# Mutating a nanobody against a sigma factor domain

The target is a bacterial RNA polymerase sigma factor 70 region 4 type 2 domain-containing protein.

Target sequence: MMVETLQRFIAEELTDRQREAMVAVMFEGMPLEEAARRMDTNRNALYKLLHDARKKLKKRIEAEDLSPGEVLEAIGEG

Starting nanobody, numbered sequentially: EVQLVESGGGLVKPGGSLRLSCAASGFTGRVLAMFWFRQAPGKEREFVSAIARSGRINYADSVKGRFTISRDNAKNSLYLQMNSLRAEDTAVYYCVTWELYGGPLYTYWGQGTLVTVSS

In silico complex, binder last:
């Protein structure tokens, strides 16, 4: 799966809040408690944002008959 | 203007080593992740390795244990140490970045550097 395809799915499927959560936690490596404070939310709500974001991306990838590949794993299965 | 310049490609015998470099410049936003992709003749581009701003690293199964990705955060430079090279590693290798600027992510590709592994 191409990087631009995943970038497009992130833009199309995720809300601004979901994308903000993914950037803070998955890419910046911010601890959940700190990210929650910066986003004016709590740890459980942030976890749900991340869970829902990953689920949306997986569903979109599967709907287009694509393999998730290692790029998707880099953004947060680990 | 964003620029990604790869270097370090060349001709090497099987079992040999090469070190690829990517000099990245011209970003206004934050560079969230950097990638190596490769494209062999007649094949689609494929993922090789990624390093996130956090330092999280991932590799394709085909290169795990042989390749090592690294970056210099101060310079936005990306490296790929390739050991135990095989004929199947012959490809053009691309440096790729994700930049966050405002809300959207932007993808940039370098020009590529050719790696040929041949007897």
């Amino acid at each position: 799966m191409m990087v631009e395809t995943l970038q497009r799915f992130i833009a199309e499927e995720l809300t601004d809040r979901q994308r903000e959560a993914m950037v803070a936690v998955m890419f910046e490596g911010m601890p959940l408690e700190e990210a929650a404070r910066r986003m004016d939310t709590n740890r459980n709500a942030l976890y749900k944002l991340l869970h829902d974001a990953r689920k949306k991306l997986k569903k979109r990838i599967e709907a287009e008959d694509l393999s998730p590949g290692e790029v998707l794993e880099a953004i947060g299965e680990g | 203007e964003v620029q990604l310049v790869e270097s370090g490609g060349g001709l090497v015998k099987p079992g040999g080593s090469l070190r690829l470099s990517c000099a990245a410049s011209g970003f206004t936003g934050r560079v969230l992740a950097m990638f190596w992709f490769r494209q062999a003749p007649g094949k689609e581009r494929e993922f090789v390795s990624a390093i996130a701003r956090s330092g999280r690293i991932n590799y394709a199964d085909s290169v795990k244990g042989r390749f090592t990705i690294s970056r210099d955060n101060a310079k936005n430079s990306l490296y790929l140490q390739m050991n135990s090279l095989r004929a199947e590693d012959t490809a053009v290798y691309y440096c790729v970045t994700w930049e966050l600027y405002g809300g959207p992510l932007y993808t940039y590709w370098g020009q590529g550097t050719l790696v040929t592994v041949s007897s």

Every structure and outcome here is a computer prediction, with no laboratory measurement behind it.

## 1. Leu100Tyr

Leu100Tyr, in CDR3, improves the modelled interface and becomes the template for further mutation. Both side chains rest against the target's helical Val23, which the broader ring may cover better. Elsewhere, binder Asn58 reaches target Glu73, while binder Leu105 stops packing against target Gln7.

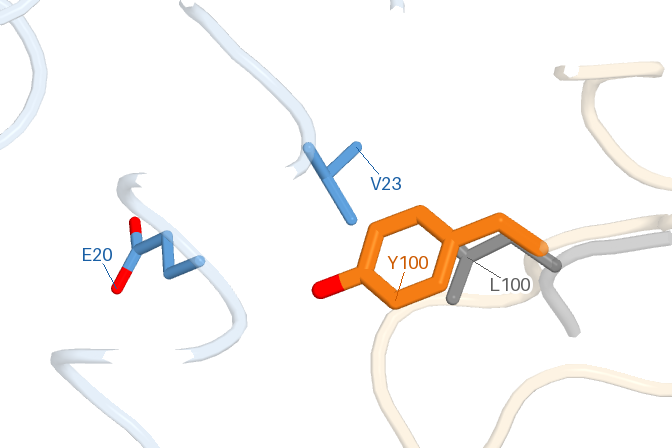
Leu100Tyr, with the old side chain gray, the new one orange, and target Glu20 and Val23 blue. Each close-up shows one of several predicted models, with close polar atoms joined by dashes; the discussion ignores those that don't recur across predictions.

## 2. Tyr100Arg

Tyr100Arg ranks far worse than the template. Tyrosine lies against target Val23, but with arginine the nanobody cannot be placed reliably. A flexible, charged side chain is probably a poor partner for that nonpolar surface.

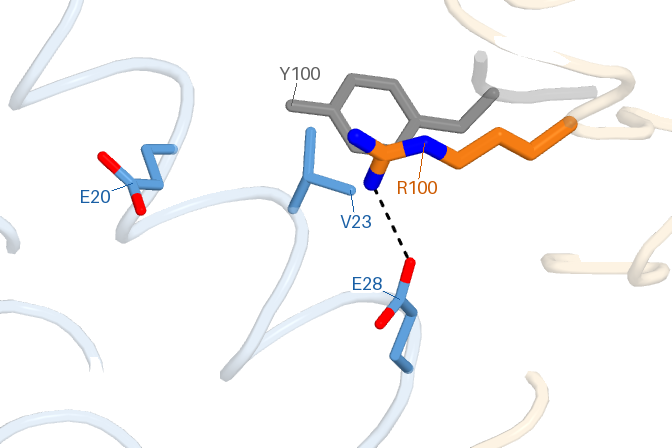
Tyr100Arg with target Glu20, Val23 and Glu28.

## 3. Arg30Lys and Tyr100Ile

Together, Arg30Lys and Tyr100Ile are predicted to weaken binding. In the template, Arg30 in CDR1 forms a salt bridge with target Glu28, despite the target's positive Arg38 nearby, and the tyrosine covers target Val23. The mutant's placement is uncertain, and either mutation could be responsible.

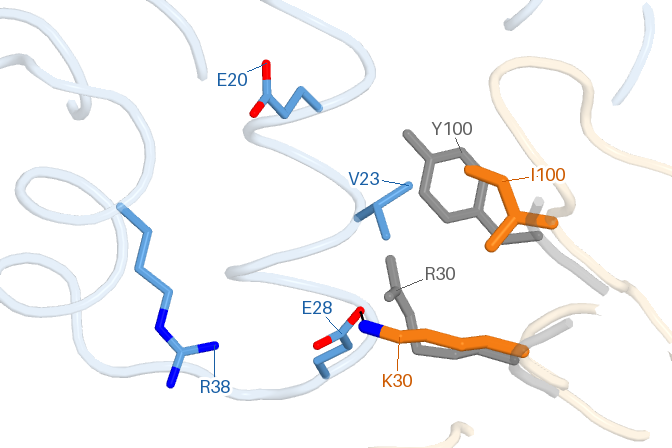
Arg30Lys and Tyr100Ile with target Glu20, Val23, Glu28 and Arg38.

## 4. Leu32His

With Leu32His in CDR1, the modelled interface deteriorates sharply. Leucine nestles against target Val23 and Phe27, whereas the mutant has no dependable binding position. Burying polar histidine in this hydrophobic patch is likely costly.

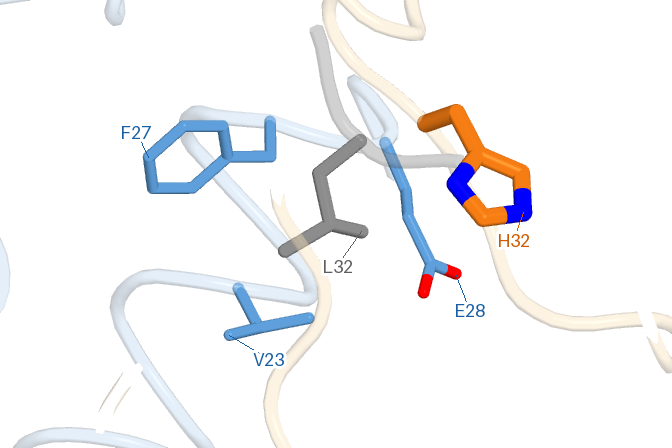
Leu32His, overlaid on the template's pose, with target Val23, Phe27 and Glu28.

## 5. Thr107Val

The CDR3 mutant Thr107Val is expected to be a much weaker binder. Threonine touches target Val3 and Glu4 and hydrogen-bonds to target Gln7 through both backbone and side chain. Valine has nearly the same shape, yet yields no trustworthy complex, which suggests that the hydroxyl matters.

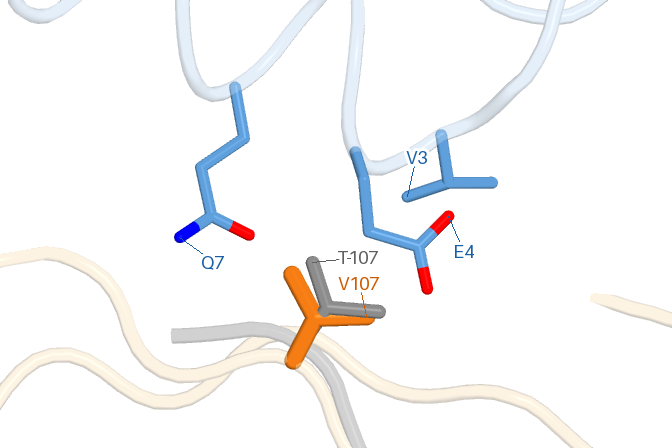
Thr107Val, overlaid on the template's pose, with target Val3, Glu4 and Gln7.

## 6. Gly103Trp

Gly103Trp ranks about the same, so the template keeps its CDR3 glycine. A backbone hydrogen bond to target Arg19 gives way to packing against target Ile10, Arg19 and Val23. Among other shifts, binder Arg53 gains a salt bridge to target Glu28, and binder Thr107 loses its backbone bond to target Gln7. Gains and losses may simply cancel.

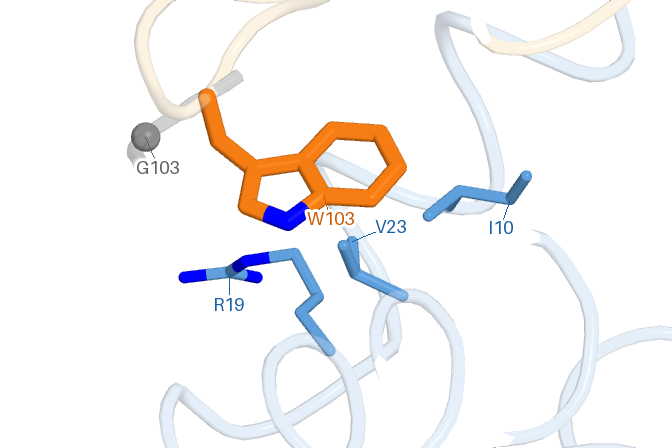
Gly103Trp with target Ile10, Arg19 and Val23.

## 7. Asn58Ser and Tyr100Trp

Combining Asn58Ser and Tyr100Trp leaves predicted binding essentially unchanged, and neither is kept. In CDR2, serine retains asparagine's contact with target Ala74 but not Glu73. Tryptophan meets target Val23 as tyrosine does, so another aromatic ring seems acceptable there.

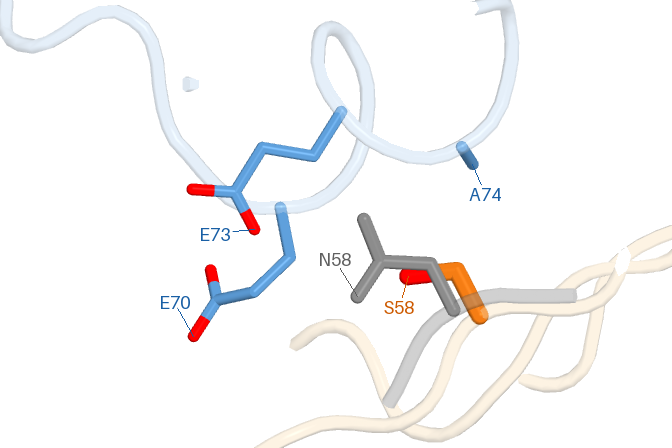
Asn58Ser with target Glu70, Glu73 and Ala74.

## 8. Ser54Lys

Ser54Lys, in CDR2, ranks worse. Serine's backbone hydrogen-bonds to the backbone of target Phe27. A long side chain may be awkward where the chains come so close, though the mutant's modelled position is too uncertain to confirm this.

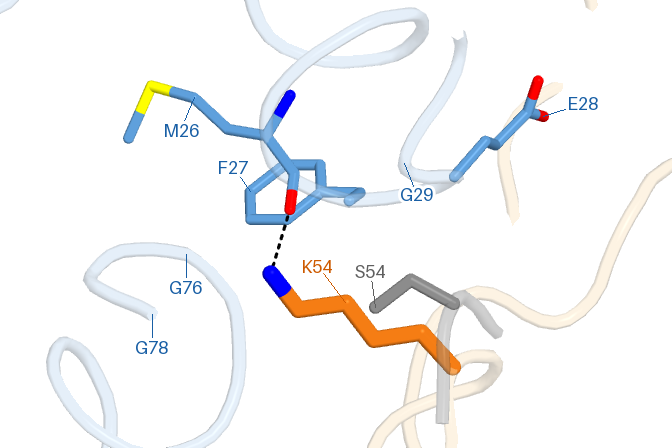
Ser54Lys with target Met26 through Gly29, Gly76 and Gly78.

## 9. Ser54Arg and Thr107Ile

The mutant carrying Ser54Arg and Thr107Ile is predicted to bind more weakly. Arginine lies along target Glu28, Gly29 and Met30 and forms a salt bridge with Glu34, while its backbone bond moves from target Phe27 to Glu28. Isoleucine touches target Val3 and Gln7 but makes neither of threonine's hydrogen bonds. Their loss is a plausible cause, given Thr107Val, but the two mutations' effects cannot be separated.

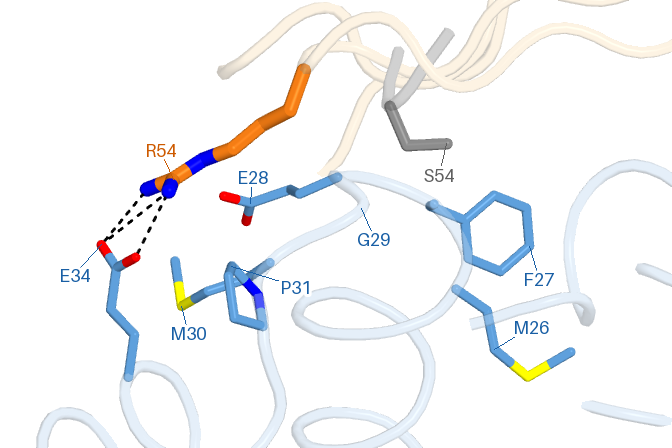
Ser54Arg with target Met26 through Pro31 and Glu34.

## 10. Arg30His

The modelled interface deteriorates with Arg30His. Arginine's packing and salt bridge with target Glu28 are reduced to a hydrogen bond, and binder Gly103 loses its backbone bond to target Arg19. Shorter and mostly neutral, histidine probably complements the glutamate less well, even though it avoids repelling target Arg38.

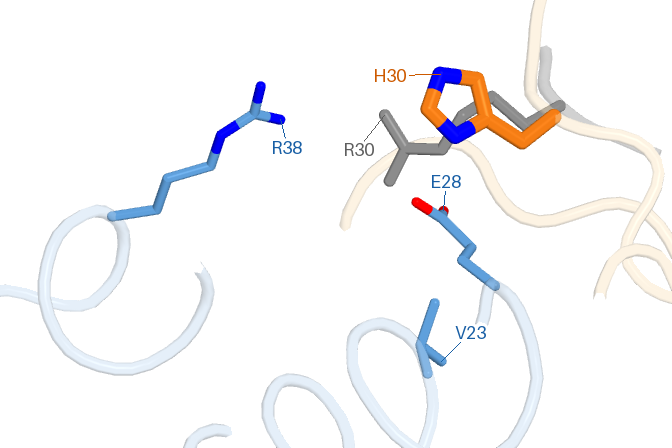
Arg30His with target Val23, Glu28 and Arg38.

## 11. Tyr59Arg

Tyr59Arg ranks roughly level with the template and is not adopted. This CDR2 tyrosine only grazes target Glu70, and arginine finds no lasting partner. Binder Arg53 trades packing for a salt bridge at target Glu28, with no evident net benefit.

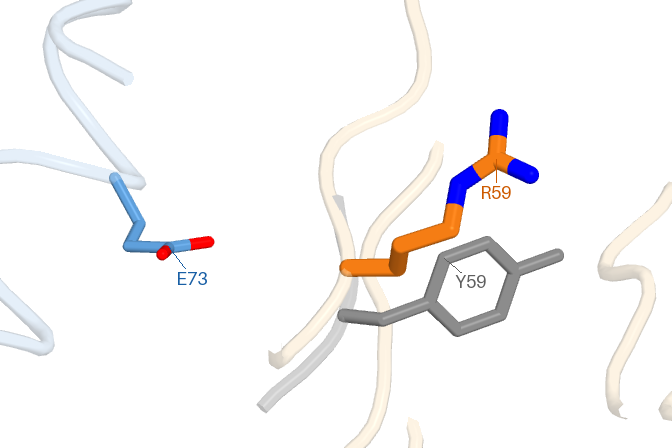
Tyr59Arg with target Glu73.

## 12. Trp98Asn

Trp98Asn is predicted to bind far more weakly. The CDR3 tryptophan spans target Val3, Leu6, Gln7, Ile10, Phe27 and Ile75, bridging several helices. Small, polar asparagine presumably cannot fill this largely hydrophobic space, and no convincing complex emerges.

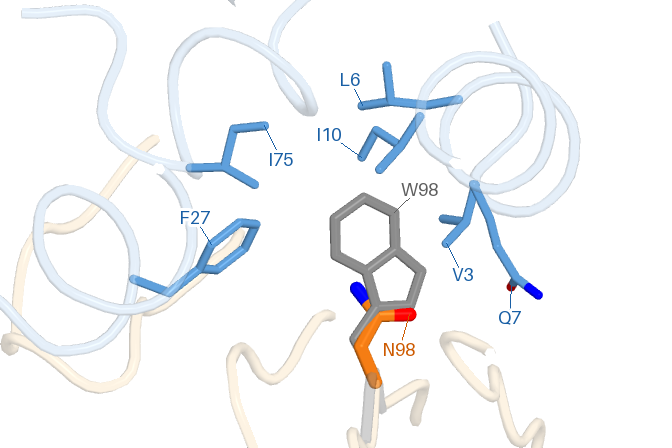
Trp98Asn, overlaid on the template's pose, with target Val3, Leu6, Gln7, Ile10, Phe27 and Ile75.

## 13. Arg56Ser and Gly103Tyr

Arg56Ser with Gly103Tyr is expected to make a weaker binder. The template's CDR2 arginine touches target Gly76, and its glycine bonds to target Arg19, but the mutant's contacts cannot be read with confidence. Tolerance of tryptophan at binder position 103 casts some suspicion on Arg56Ser, although neither mutation is tested alone.

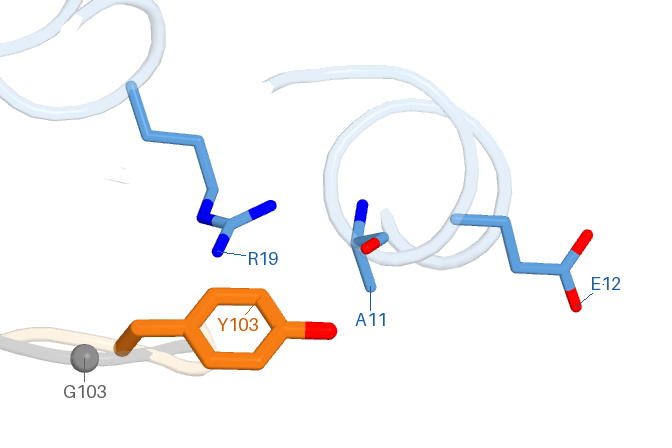
Gly103Tyr with target Ala11, Glu12 and Arg19.

## 14. Ala52Leu

Ala52Leu is predicted to bind more tightly and joins Tyr100 in the template. The CDR2 alanine scarcely reaches target Phe27 and Ala74, whereas leucine settles against Phe27 and Ile75. It appears to fill spare hydrophobic space, outweighing the lost contact between binder Asn58 and target Glu73.

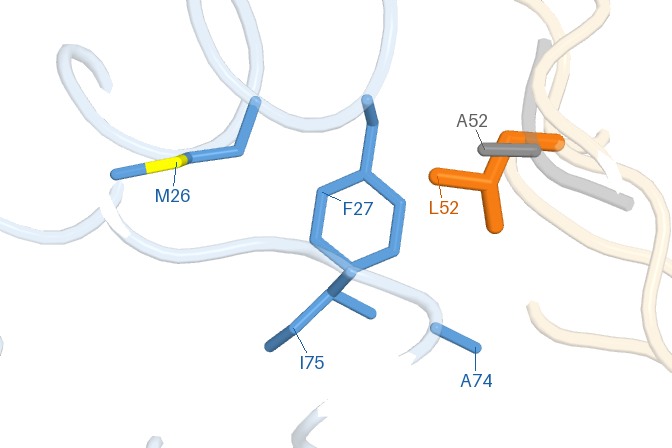
Ala52Leu with target Met26, Phe27, Ala74 and Ile75.

## 15. Leu52Tyr and Arg53Tyr

The pair Leu52Tyr and Arg53Tyr ranks worse than the new template. Binder Tyr52 keeps target Phe27 but exchanges Ile75 for Ala74, while binder Tyr53 still touches target Glu28. Binder Ala33, Arg56 and Asn58 all lose contacts. The rings may crowd CDR2, or the missing positive charge may matter.

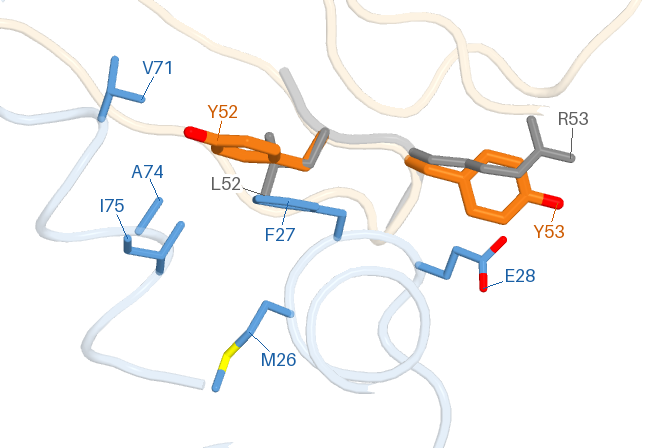
Leu52Tyr and Arg53Tyr with target Met26, Phe27, Glu28, Val71, Ala74 and Ile75.

## 16. Val31Ile and Pro104Arg

With Val31Ile in CDR1 and Pro104Arg in CDR3, the modelled interface improves, and both enter the template. Neither valine nor isoleucine steadily touches the target, and nor does the arginine, which replaces a proline that just brushes target Arg19. Binder Tyr100 now leans against Arg19, hinting at a loop adjustment, but the mutated residues' own contacts do not explain the gain.

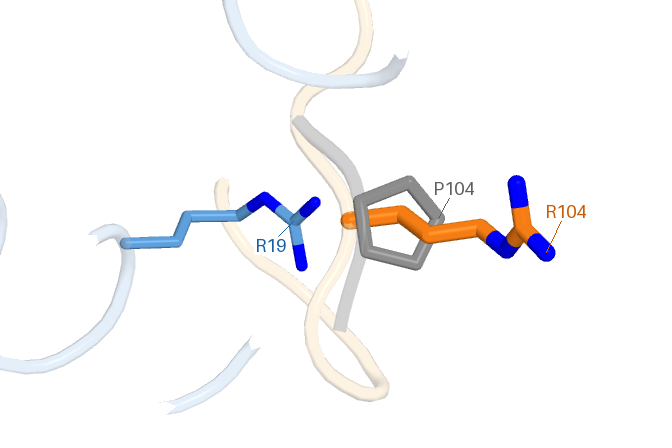
Pro104Arg with target Arg19.

## 17. Leu32Ile

Leu32Ile makes little difference to the ranking, so leucine stays. Isoleucine preserves the contacts with target Val23 and Phe27 and adds Glu28, while binder Arg53 swaps its salt bridge for a backbone bond to target Phe27, among other shifts. Set beside Leu32His, this suggests that hydrophobic character matters more here than exact branching.

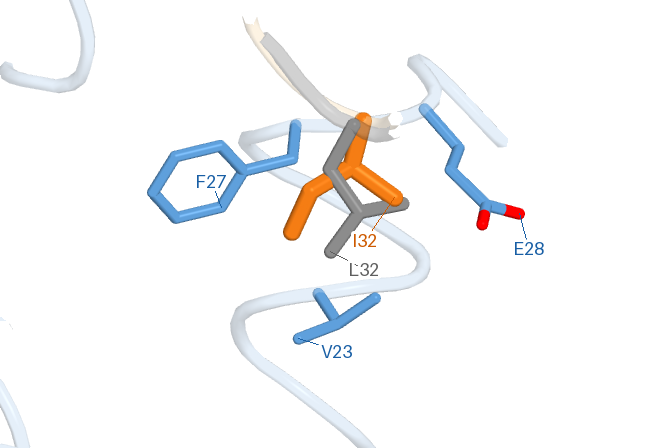
Leu32Ile with target Val23, Phe27 and Glu28.

## What this target wants

The best design carries Val31Ile, Ala52Leu, Leu100Tyr and Pro104Arg. It ranks far better than the start, and its interface is predicted with confidence.

Final sequence: EVQLVESGGGLVKPGGSLRLSCAASGFTGRILAMFWFRQAPGKEREFVSAILRSGRINYADSVKGRFTISRDNAKNSLYLQMNSLRAEDTAVYYCVTWEYYGGRLYTYWGQGTLVTVSS

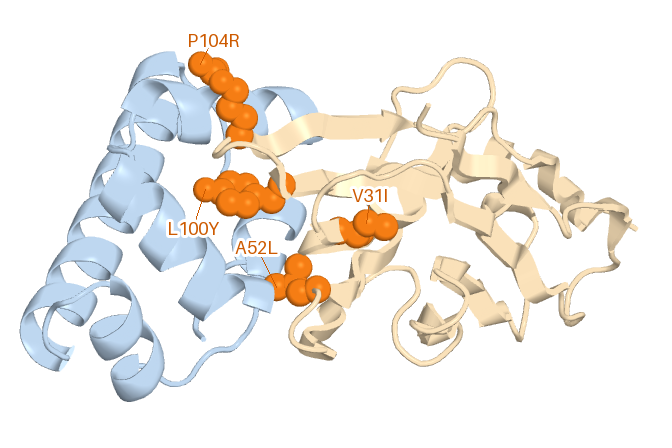
The final complex, with the target pale blue, the binder pale orange and side chains that differ from the start as orange spheres.

The predictions favor a hydrophobic core against the target's helices. On the binder, that means bulky Trp98 at the center, leucine or isoleucine at 32, an aromatic ring at 100 over target Val23, and leucine at 52 against target Phe27 and Ile75. The binder's framework residues Phe37, Phe47 and Trp109 extend this surface, though no mutant tests them.

Around the core, the models prefer specific polar partners: binder Thr107 hydrogen-bonded to target Gln7, binder Arg30 paired with target Glu28, and the binder's small Ser54 beside the backbone of target Phe27. Binder Ile31 and Arg104 are supported only as a pair.

The predictions argue against trading core residues for polar or charged ones, removing the hydroxyl at binder position 107, placing long basic side chains at 54, or putting tyrosines at both 52 and 53. Added contact alone is no guide either: tryptophan at 103 touches more of the target without improving predicted binding.